# An antibody Fv against an HxlR-type helix-turn-helix protein

An arginine sits just ahead of a run of acidic residues on one helix of the target, an HTH hxlR-type domain-containing protein from Actinomycetes. All structures and binding outcomes here were computed, not measured.

Target sequence: MHTVPDLRAHGGADAFLRNCASRAVLDLLTNKWVCLVVGALRPGTMRFGELRRRLDGVTQKMLTQTLRDLERAGLVHRAVYPSVPPRVEYSLTPLGQNVAGLMDAIRVWSEEHIDDIRTAQEAYDTKAGEELQPV

Starting Fv: VH: EVKLDETGGGLVQPGRPMKLSCVASGFDISDKFMNWVRQSPEKGLEWVAQIAPFELFSETYYSDSVKGRFTISRDDSKSSVYLQMNNLRVEDMGIYYCTGLKRHTLYWGQGTSVTVSS VL: DVVMTQTPLSLPVSLGDQASISCRSSQSLENFLGIILVRWYLQKPGQSPKVLIYKASNRASGVPDRFSGSGSGTDFTLKISRVEAEDLGVYFCSQRLDYQYTFGGGTKLEIK

A model of the two together, with the target as the first chain:
């Protein structure tokens, strides 16, 4: 069995693990509320209140920050229409729709293969348990 | 053996509500996506709704034909999935199946019949 | 929306014949990860559908080897090499690119 080198022990790998633009994107795309907001916006434009009602358990603070992060990443478009009070709508950008497709593929892959993964985990845990029980 | 048992169907007048239930046995639904699919002679098989597992936040999806009228939900402690159908229309009539994927096989229940007639 | 067009609608056969059923999709069914989630089902009278083939070409557990699936892109085929009486019923295909399943219209396999 080969061990994977600790990338943090190599200066360049450490810089890669910290403040890396690719790492920041990966962190964003694996965030719970990012996934749920992207999913909710797939069918079309929504207002903040509609999103809040759709996303059970989200706080106003969490939803506000999530939408800001998505807008900053170019995945969500925030449209403001003059009215009293102003109407604000959120939609996926073309890049956001592309990311939603990737997330769908991952979700579908997970559904199809979760039982294969669990079988492999069980086999590993059984073997590891045998190696760790000297009696 | 996997078994999905749908109940709650029957005769209902247009505009009225109905709630369907699906109870799973031999199948741990807690980490599974669960669906409702309906079948009618006129439209054949038609996907209705899906609910994601708890680890994916029980996110729900609906076909355009039922969006806003139907609500899918789950109770994993009871190994159950539900479909609340509001404002039923004649075109909603058919046999409703609960489905779930296990080891590449999409399992179907026996179905429960929904008749919408005035 | 993905549309699955299934042909023929009815397929009369004699026992022992080969049967071939086609599904065509309105767009490619290969997802972002190169996976093709096409399934074939048999529905016998009074029963719910049962899976025969998954991922376009893999037989489900317990399905006889006379059933085979093939295809890629937009064209998919189910073949039965030697039809038996227990194979009679309605066959469906389905796809899943995302959260939605889309089904073919069905093919009734029946005795001439």
């Amino acid at each position: 069995m080969h061990t994977v080198p600790d990338l943090r022990a190599h200066g360049g790998a450490d810089a890669f693990l910290r403040n890396c633009a690719s790492r920041a994107v990966l962190d964003l795309l694996t965030n719970k509320w990012v996934c749920l907001v992207v999913g909710a916006l797939r069918p079309g434009t929504m207002r903040f209140g509609e999103l809040r009602r759709r996303l059970d358990g989200v706080t106003q603070k969490m939803l506000t920050q999530t939408l800001r992060d998505l807008e900053r990443a170019g995945l969500v478009h925030r449209a403001v229409y003059p009215s009293v009070p102003p109407r604000v709508e959120y939609s996926l950008t073309p890049l956001g729709q592309n990311v939603a497709g990737l997330m769908d593929a991952i979700r579908v892959w997970s559904e199809e293969h979760i039982d294969d993964i669990r079988t492999a985990q069980e086999a590993y845990d059984t073997k590891a348990g045998e190696e760790l029980q000297p009696v | 053996e996997v078994k999905l048992d749908e109940t709650g169907g029957g005769l209902v007048q247009p505009g009225r509500p109905m709630k369907l239930s699906c109870v799973a046995s031999g199948f741990d639904i807690s980490d599974k996506f669960m669906n409702w699919v309906r079948q009618s002679p006129e439209k054949g098989l038609e996907w209705v709704a899906q609910i994601a597992p708890f680890e994916l936040f029980s996110e729900t999806y609906y076909s355009d034909s039922v969006k806003g009228r139907f609500t899918i939900s789950r109770d994993d402690s009871k190994s159950s999935v539900y479909l609340q159908m509001n404002n039923l229309r004649v075109e909603d009539m058919g046999i409703y199946y609960c489905t779930g994927l296990k080891r590449h096989t999409l399992y179907w229940g026996q179905g429960t019949s929904v008749t919408v007639s005035s | 929306d993905v549309v699955m067009t299934q042909t023929p609608l009815s397929l009369p056969v004699s026992l022992g014949d080969q049967a071939s059923i086609s599904c065509r999709s309105s767009q490619s069914l290969e997802n972002f990860l190169g996976i093709i989630l096409v399934r074939w089902y048999l529905q016998k009278p009074g029963q719910s559908p049962k899976v025969l083939i998954y991922k376009a070409s893999n037989r489900a557990s317990g399905v006889p080897d006379r059933f085979s699936g093939s295809g890629s892109g937009t064209d998919f085929t189910l073949k039965i090499s030697r039809v038996e009486a227990e194979d009679l019923g309605v066959y469906f295909c389905s796809q899943r690119l995302d959260y939605q399943y889309t089904f073919g219209g069905g093919t009734k396999l029946e005795i001439k």

HC and LC mark the binder's heavy and light chains, each numbered sequentially. Every mutant was built on the reference, the best design up to that point.

## 1. CDR-H2, H3, L2 and L3

With HC F57D + HC H104K + LC K55Y + LC R96K, the complex was predicted to be less stable. HC F57 had lain against target K32 and L36, HC H104 had hydrogen-bonded to target E112 and D116, and LC K55 and R96 had met target E112 and E111, respectively. No reliable pose emerged to show which change mattered.

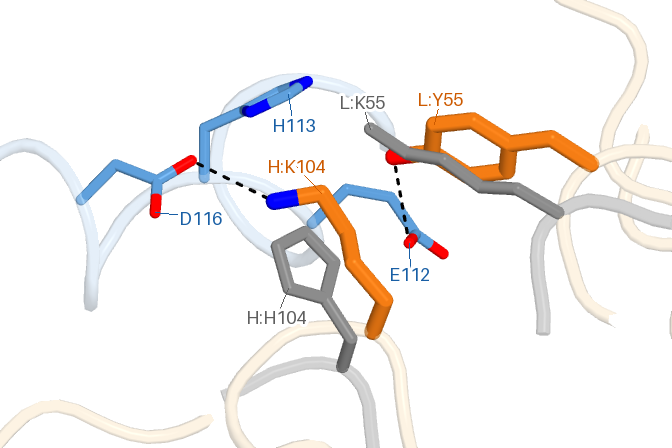
HC H104K and LC K55Y near target E112, H113 and D116, with old side chains gray, new ones orange and target residues blue. Dashes in these pictures mark polar contacts in a single prediction; the text counts only contacts that most of the models share.

## 2. CDR-L1 and L3

Under LC L37M + LC Y99F + LC Y101F, predicted binding was essentially unaffected. Methionine covered target V108 and E112 as leucine had. Both tyrosines had only grazed the target, so their hydroxyls probably contributed little in this pose.

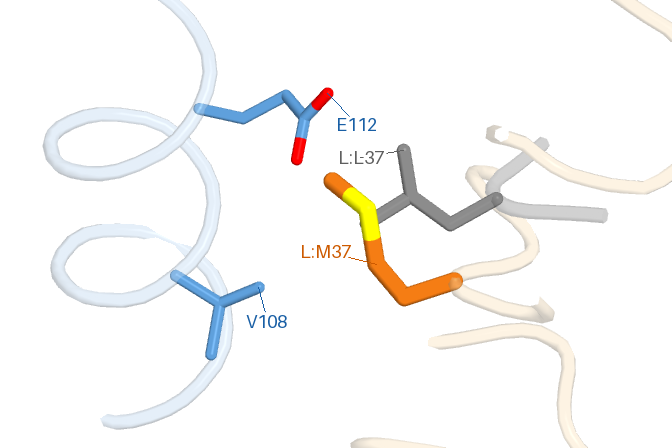
LC L37M beside target V108 and E112.

## 3. CDR-H2, H3 and L3

Once HC F57G + HC H104N + LC L97R + LC Y99S were in place, the binder was predicted to bind more loosely. Both LC positions had been peripheral, and the new pose was uncertain. Like mutant 1, this one removed HC F57 and H104, casting suspicion on those losses.

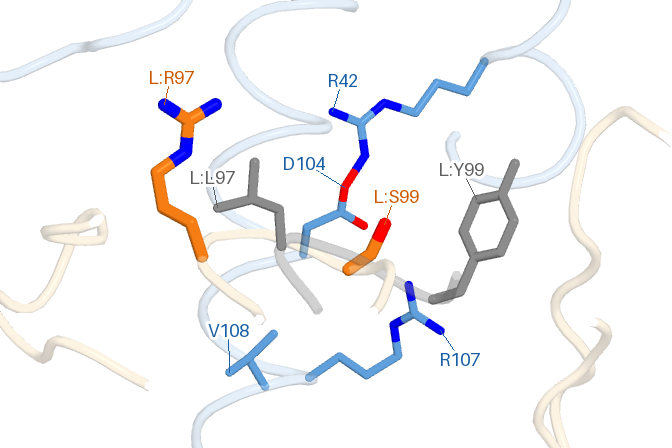
LC Y99S and L97R near target R42, D104, R107 and V108.

## 4. CDR-H1 and L1

Set against the reference, HC F33Y + LC F32L was indistinguishable in modelled binding. Tyrosine kept the ring against target R107 and E111, and leucine still met target G101 and L102. The starting design remained the reference.

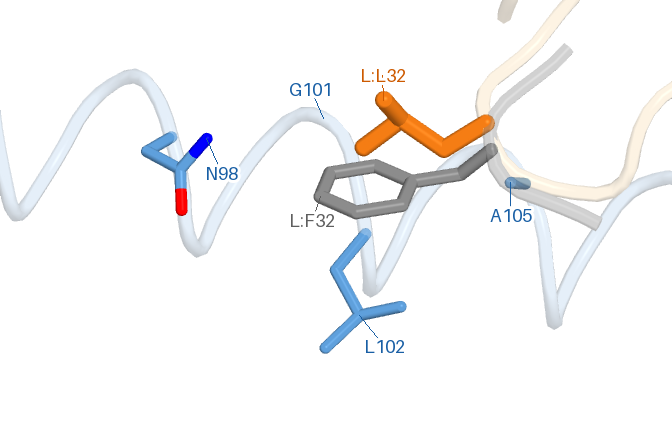
LC F32L beside target N98, G101, L102 and A105.

## 5. CDR-H1

HC K32H + HC F33W was predicted to be detrimental. Tryptophan kept the contacts with target R107 and E111, but histidine replaced a salt bridge to target D115 with a hydrogen bond and packing. HC H104 also lost its bond to target D116. Weaker pairing with these acids may have been the cost.

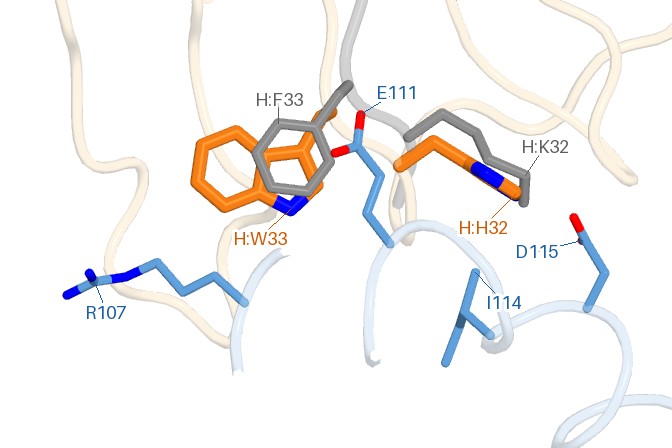
HC F33W and K32H near target R107, E111, I114 and D115.

## 6. CDR-H1 and H2

In mutant HC F33Y + HC E59M, predicted binding was enhanced, making this the reference. Glutamate had pressed against the nonpolar target L36; methionine reached target A40 and L55 too, while HC Y61 engaged target G39 and P43. Since HC F33Y kept its contacts and had been part of a neutral mutant, the methionine's hydrophobic fit was the likelier cause.

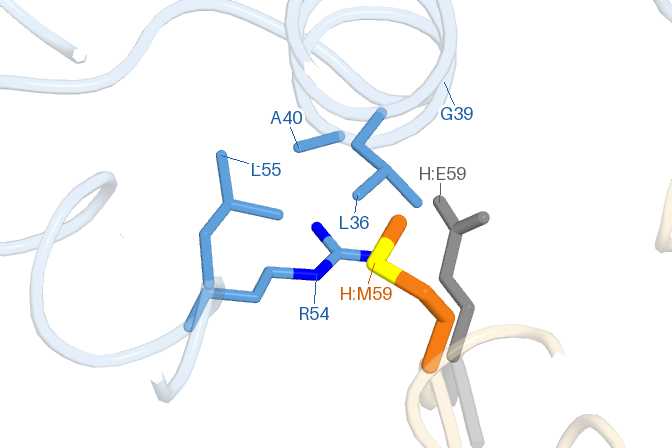
HC E59M among target L36, G39, A40, R54 and L55.

## 7. CDR-L1 and L3

With LC F32W + LC L97I, the modelled complex was far less stable. Tryptophan spread from target L102 onto N98, G101 and A105, while isoleucine made no lasting contact. HC T60 and Y61 lost hydrogen bonds to target R54 and G39, suggesting that added bulk on one side had unseated the other.

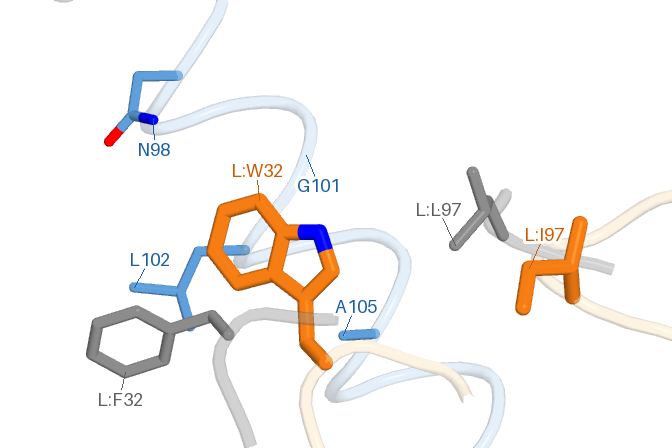
LC F32W and L97I near target N98, G101, L102 and A105.

## 8. CDR-H2 and L3

Under HC E55Y + LC R96Y + LC D98T, predicted binding was better, and this became the reference. The pose shifted: HC Y55 gained a contact with target I114, the backbones of LC Y96 and T98 hydrogen-bonded to target R107, and HC D28 paired with target R118. The LC R96 salt bridge to target E111 disappeared, but so did the like-charge pairing of LC D98 with target D104. No single swap could be credited.

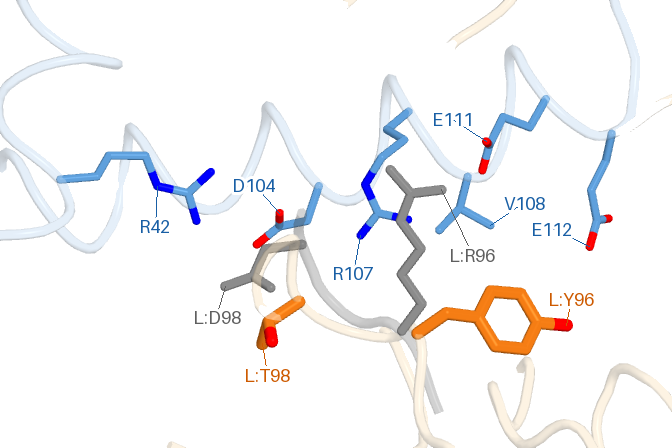
LC D98T and R96Y near target R42, D104, R107, V108, E111 and E112.

## 9. CDR-H1, H2 and H3

Once it carried HC D28Y + HC F57E + HC R103N, the binder was expected to bind more loosely. HC E57 formed a salt bridge with target K32 but no longer covered target N31 and C35. The other swaps removed salt bridges to target R118 and D116, losses that plausibly outweighed the new pair.

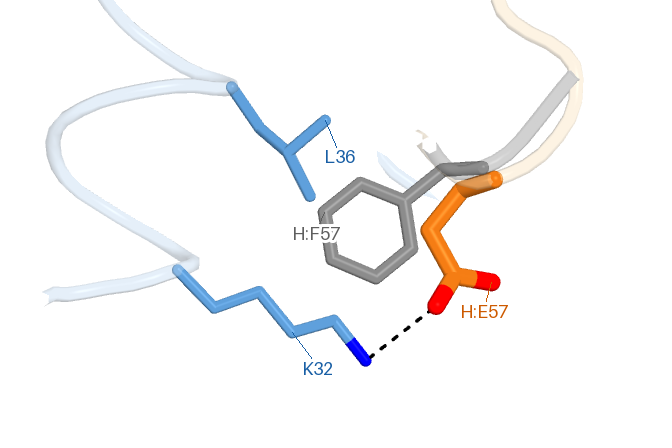
HC F57E beside target K32 and L36, with the old binder laid onto the new pose.

## 10. CDR-H1, H3 and L3

Compared with the reference, HC Y33F + HC K102Y + LC Y99S was far inferior in predicted binding. HC F33 kept its contacts, and HC Y102 settled on target D115. LC Y99, however, had by now been resting on target R42 and bonding through its backbone to target D104; serine did neither. HC T60 also released target R54.

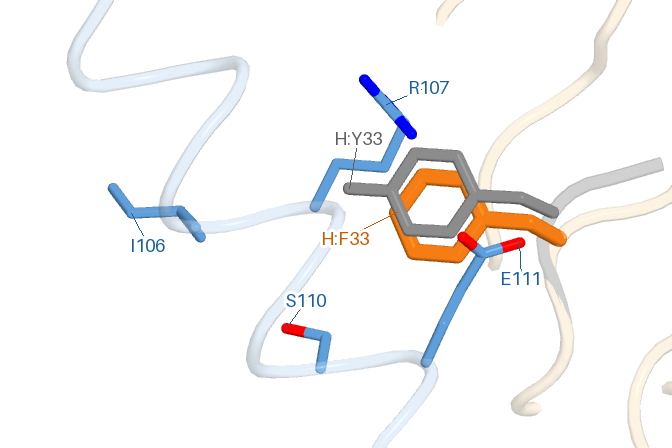
HC Y33F beside target I106, R107, S110 and E111.

## 11. CDR-L3

The computed verdict on LC T98W + LC Y101D was strongly detrimental. Both original residues had hydrogen-bonded to target R107. The pose moved, with tryptophan lying on target R42 and G101 and aspartate finding no steady partner. An acid, although complementary to arginine, apparently could not replace the tyrosine's packing and bond in this combination.

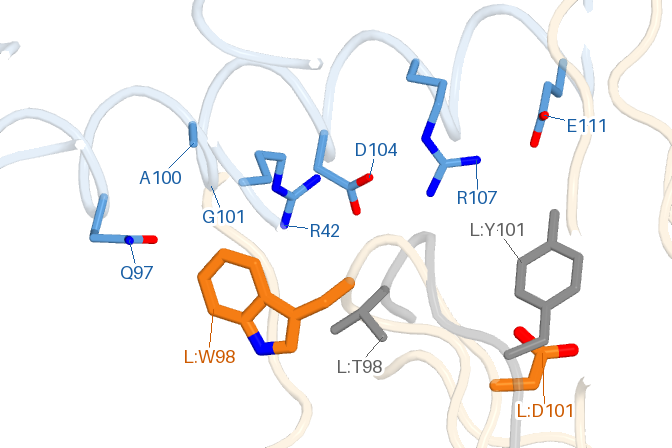
LC T98W and Y101D near target R42, D104, R107 and E111.

## 12. CDR-H3 and L3

Mutant HC L101F + HC K102Y + HC T105I + LC L97S showed enhanced predicted binding and became the reference. HC F101 stayed on target E111, HC Y102 packed against target D115 where lysine had only brushed it, and HC Y55 gained a hydrogen bond to target S110. HC I105 stayed clear of the target, and LC S97 gave up a backbone bond to target R107. The rings may have covered the helix better, though HC K102Y had also appeared in mutant 10.

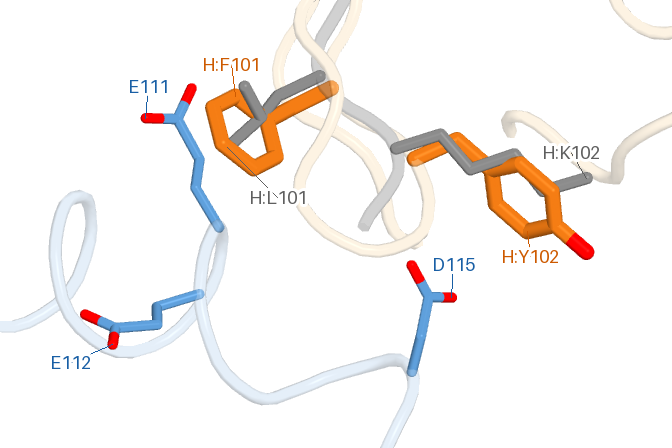
HC L101F and K102Y beside target E111, E112 and D115.

## 13. CDR-H3 and L3

With HC F101T + LC Y99S, the complex was predicted to be much less stable. Small polar side chains replaced the rings on target E111 and R42. Lost packing was a plausible cause, but the pose was too uncertain to confirm it.

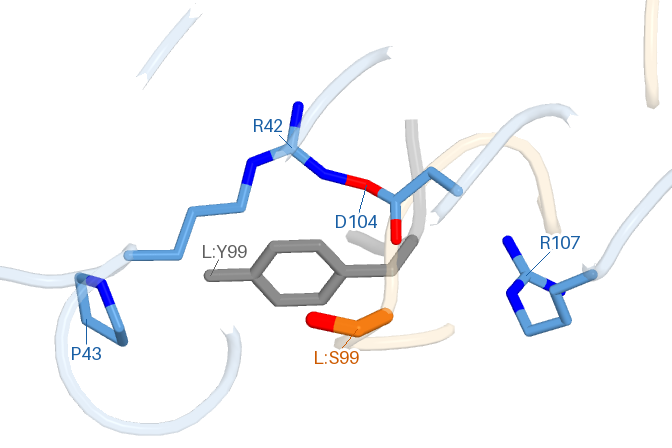
LC Y99S near target R42, P43, D104 and R107.

## 14. CDR-H1, H3 and L3

Under HC D31Q + HC Y102L + LC Y99W, modelled binding was far worse. Glutamine lost the salt bridge to target R118, and leucine scarcely reached target D115. Tryptophan covered target R42 and P43 but lacked the backbone bond to target D104, so a ring alone may not have sufficed.

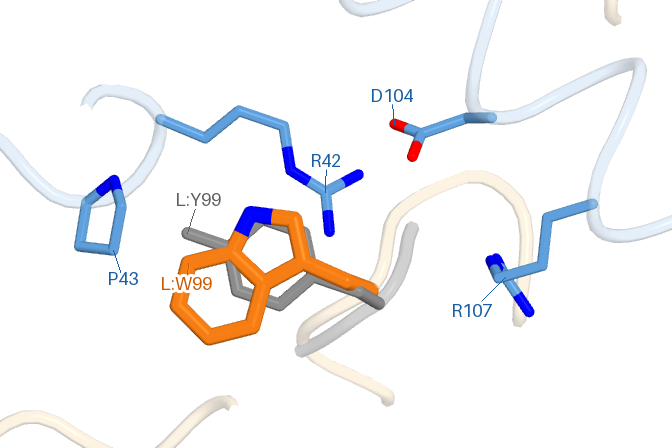
LC Y99W near target R42, P43, D104 and R107.

## 15. CDR-H2 and L1

Once HC L56I + LC L37A were introduced, the binder was predicted to bind about as before, and the reference stood. HC position 56 remained marginal, and alanine still touched target V108. As in mutant 2, LC position 37 seemed tolerant of different nonpolar side chains.

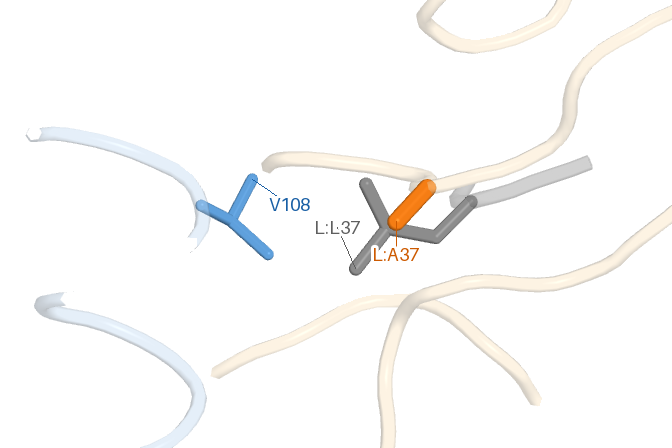
LC L37A beside target V108.

## 16. CDR-H2 and H3

Set against the reference, HC F57Y + HC F101L was inferior in computed binding. Tyrosine retained target K32 and L36 but lost N31 and C35, perhaps because its hydroxyl fitted poorly. Leucine still met target E111. Elsewhere, the HC D28 salt bridge and HC Y55 hydrogen bond disappeared.

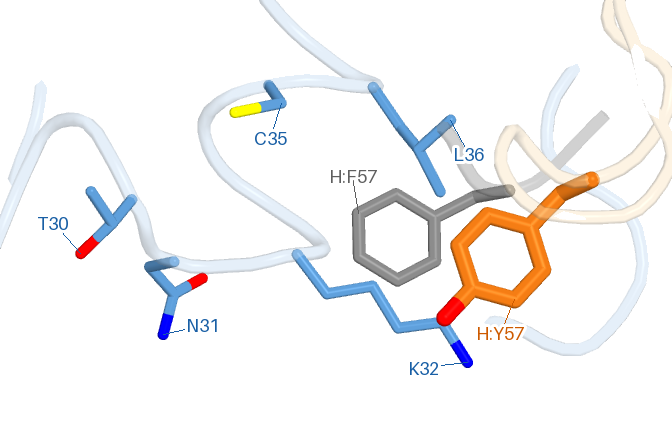
HC F57Y near target T30, N31, K32, C35 and L36.

## 17. CDR-H3, L2 and L3

HC F101H + HC H104N + LC K55N + LC T98Q was predicted to be strongly detrimental. The binder slid along the target: HC positions 101 and 104 left target E111 and E112 for E122 and T126, and LC position 98 left target R107 for R118. LC N55 lost the salt bridge to target E112. Together, the old residues had probably kept the binder in register.

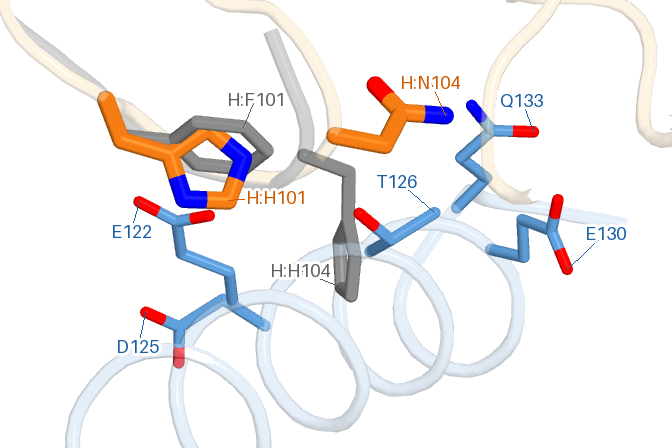
HC H104N and F101H near target E122, D125, T126, E130 and Q133, with the old binder laid onto the new pose.

## What the target wants

Mutant 12 was the overall best, with a confidently modelled interface and far better predicted binding than the start. It carried HC F33Y + E55Y + E59M + L101F + K102Y + T105I and LC R96Y + L97S + D98T.

Final Fv: VH: EVKLDETGGGLVQPGRPMKLSCVASGFDISDKYMNWVRQSPEKGLEWVAQIAPFYLFSMTYYSDSVKGRFTISRDDSKSSVYLQMNNLRVEDMGIYYCTGFYRHILYWGQGTSVTVSS VL: DVVMTQTPLSLPVSLGDQASISCRSSQSLENFLGIILVRWYLQKPGQSPKVLIYKASNRASGVPDRFSGSGSGTDFTLKISRVEAEDLGVYFCSQYSTYQYTFGGGTKLEIK

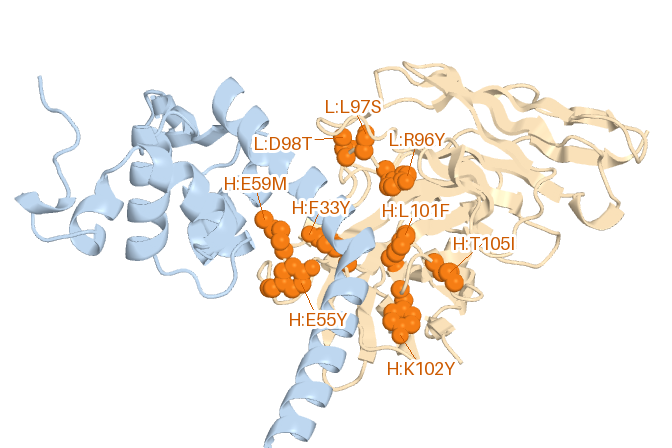
The final complex, with the target pale blue, the binder pale orange and side chains that differ from the start as orange spheres.

The predictions favored rings along the target's charged helix: HC Y33, F101, Y102 and H104 against target R107, E111, D115 and E112, and HC Y55 bonding to target S110. They also favored complementary charges, with HC D28 and D31 at target R118, HC K32 at target D115 and LC K55 at target E112.

Around target L36, nonpolar HC F57 and M59 were preferred. CDR-L3 did best with LC Y96, T98 and Y101 hydrogen-bonding to target R107, and LC Y99 spanning target R42 and D104.

Because swaps always came in groups, the cautions are inferences. The predictions argued against replacing HC F57, HC H104 or LC Y99 in the final pose, removing those salt bridges, or putting tryptophan at HC 33 or LC 32, 98 or 99.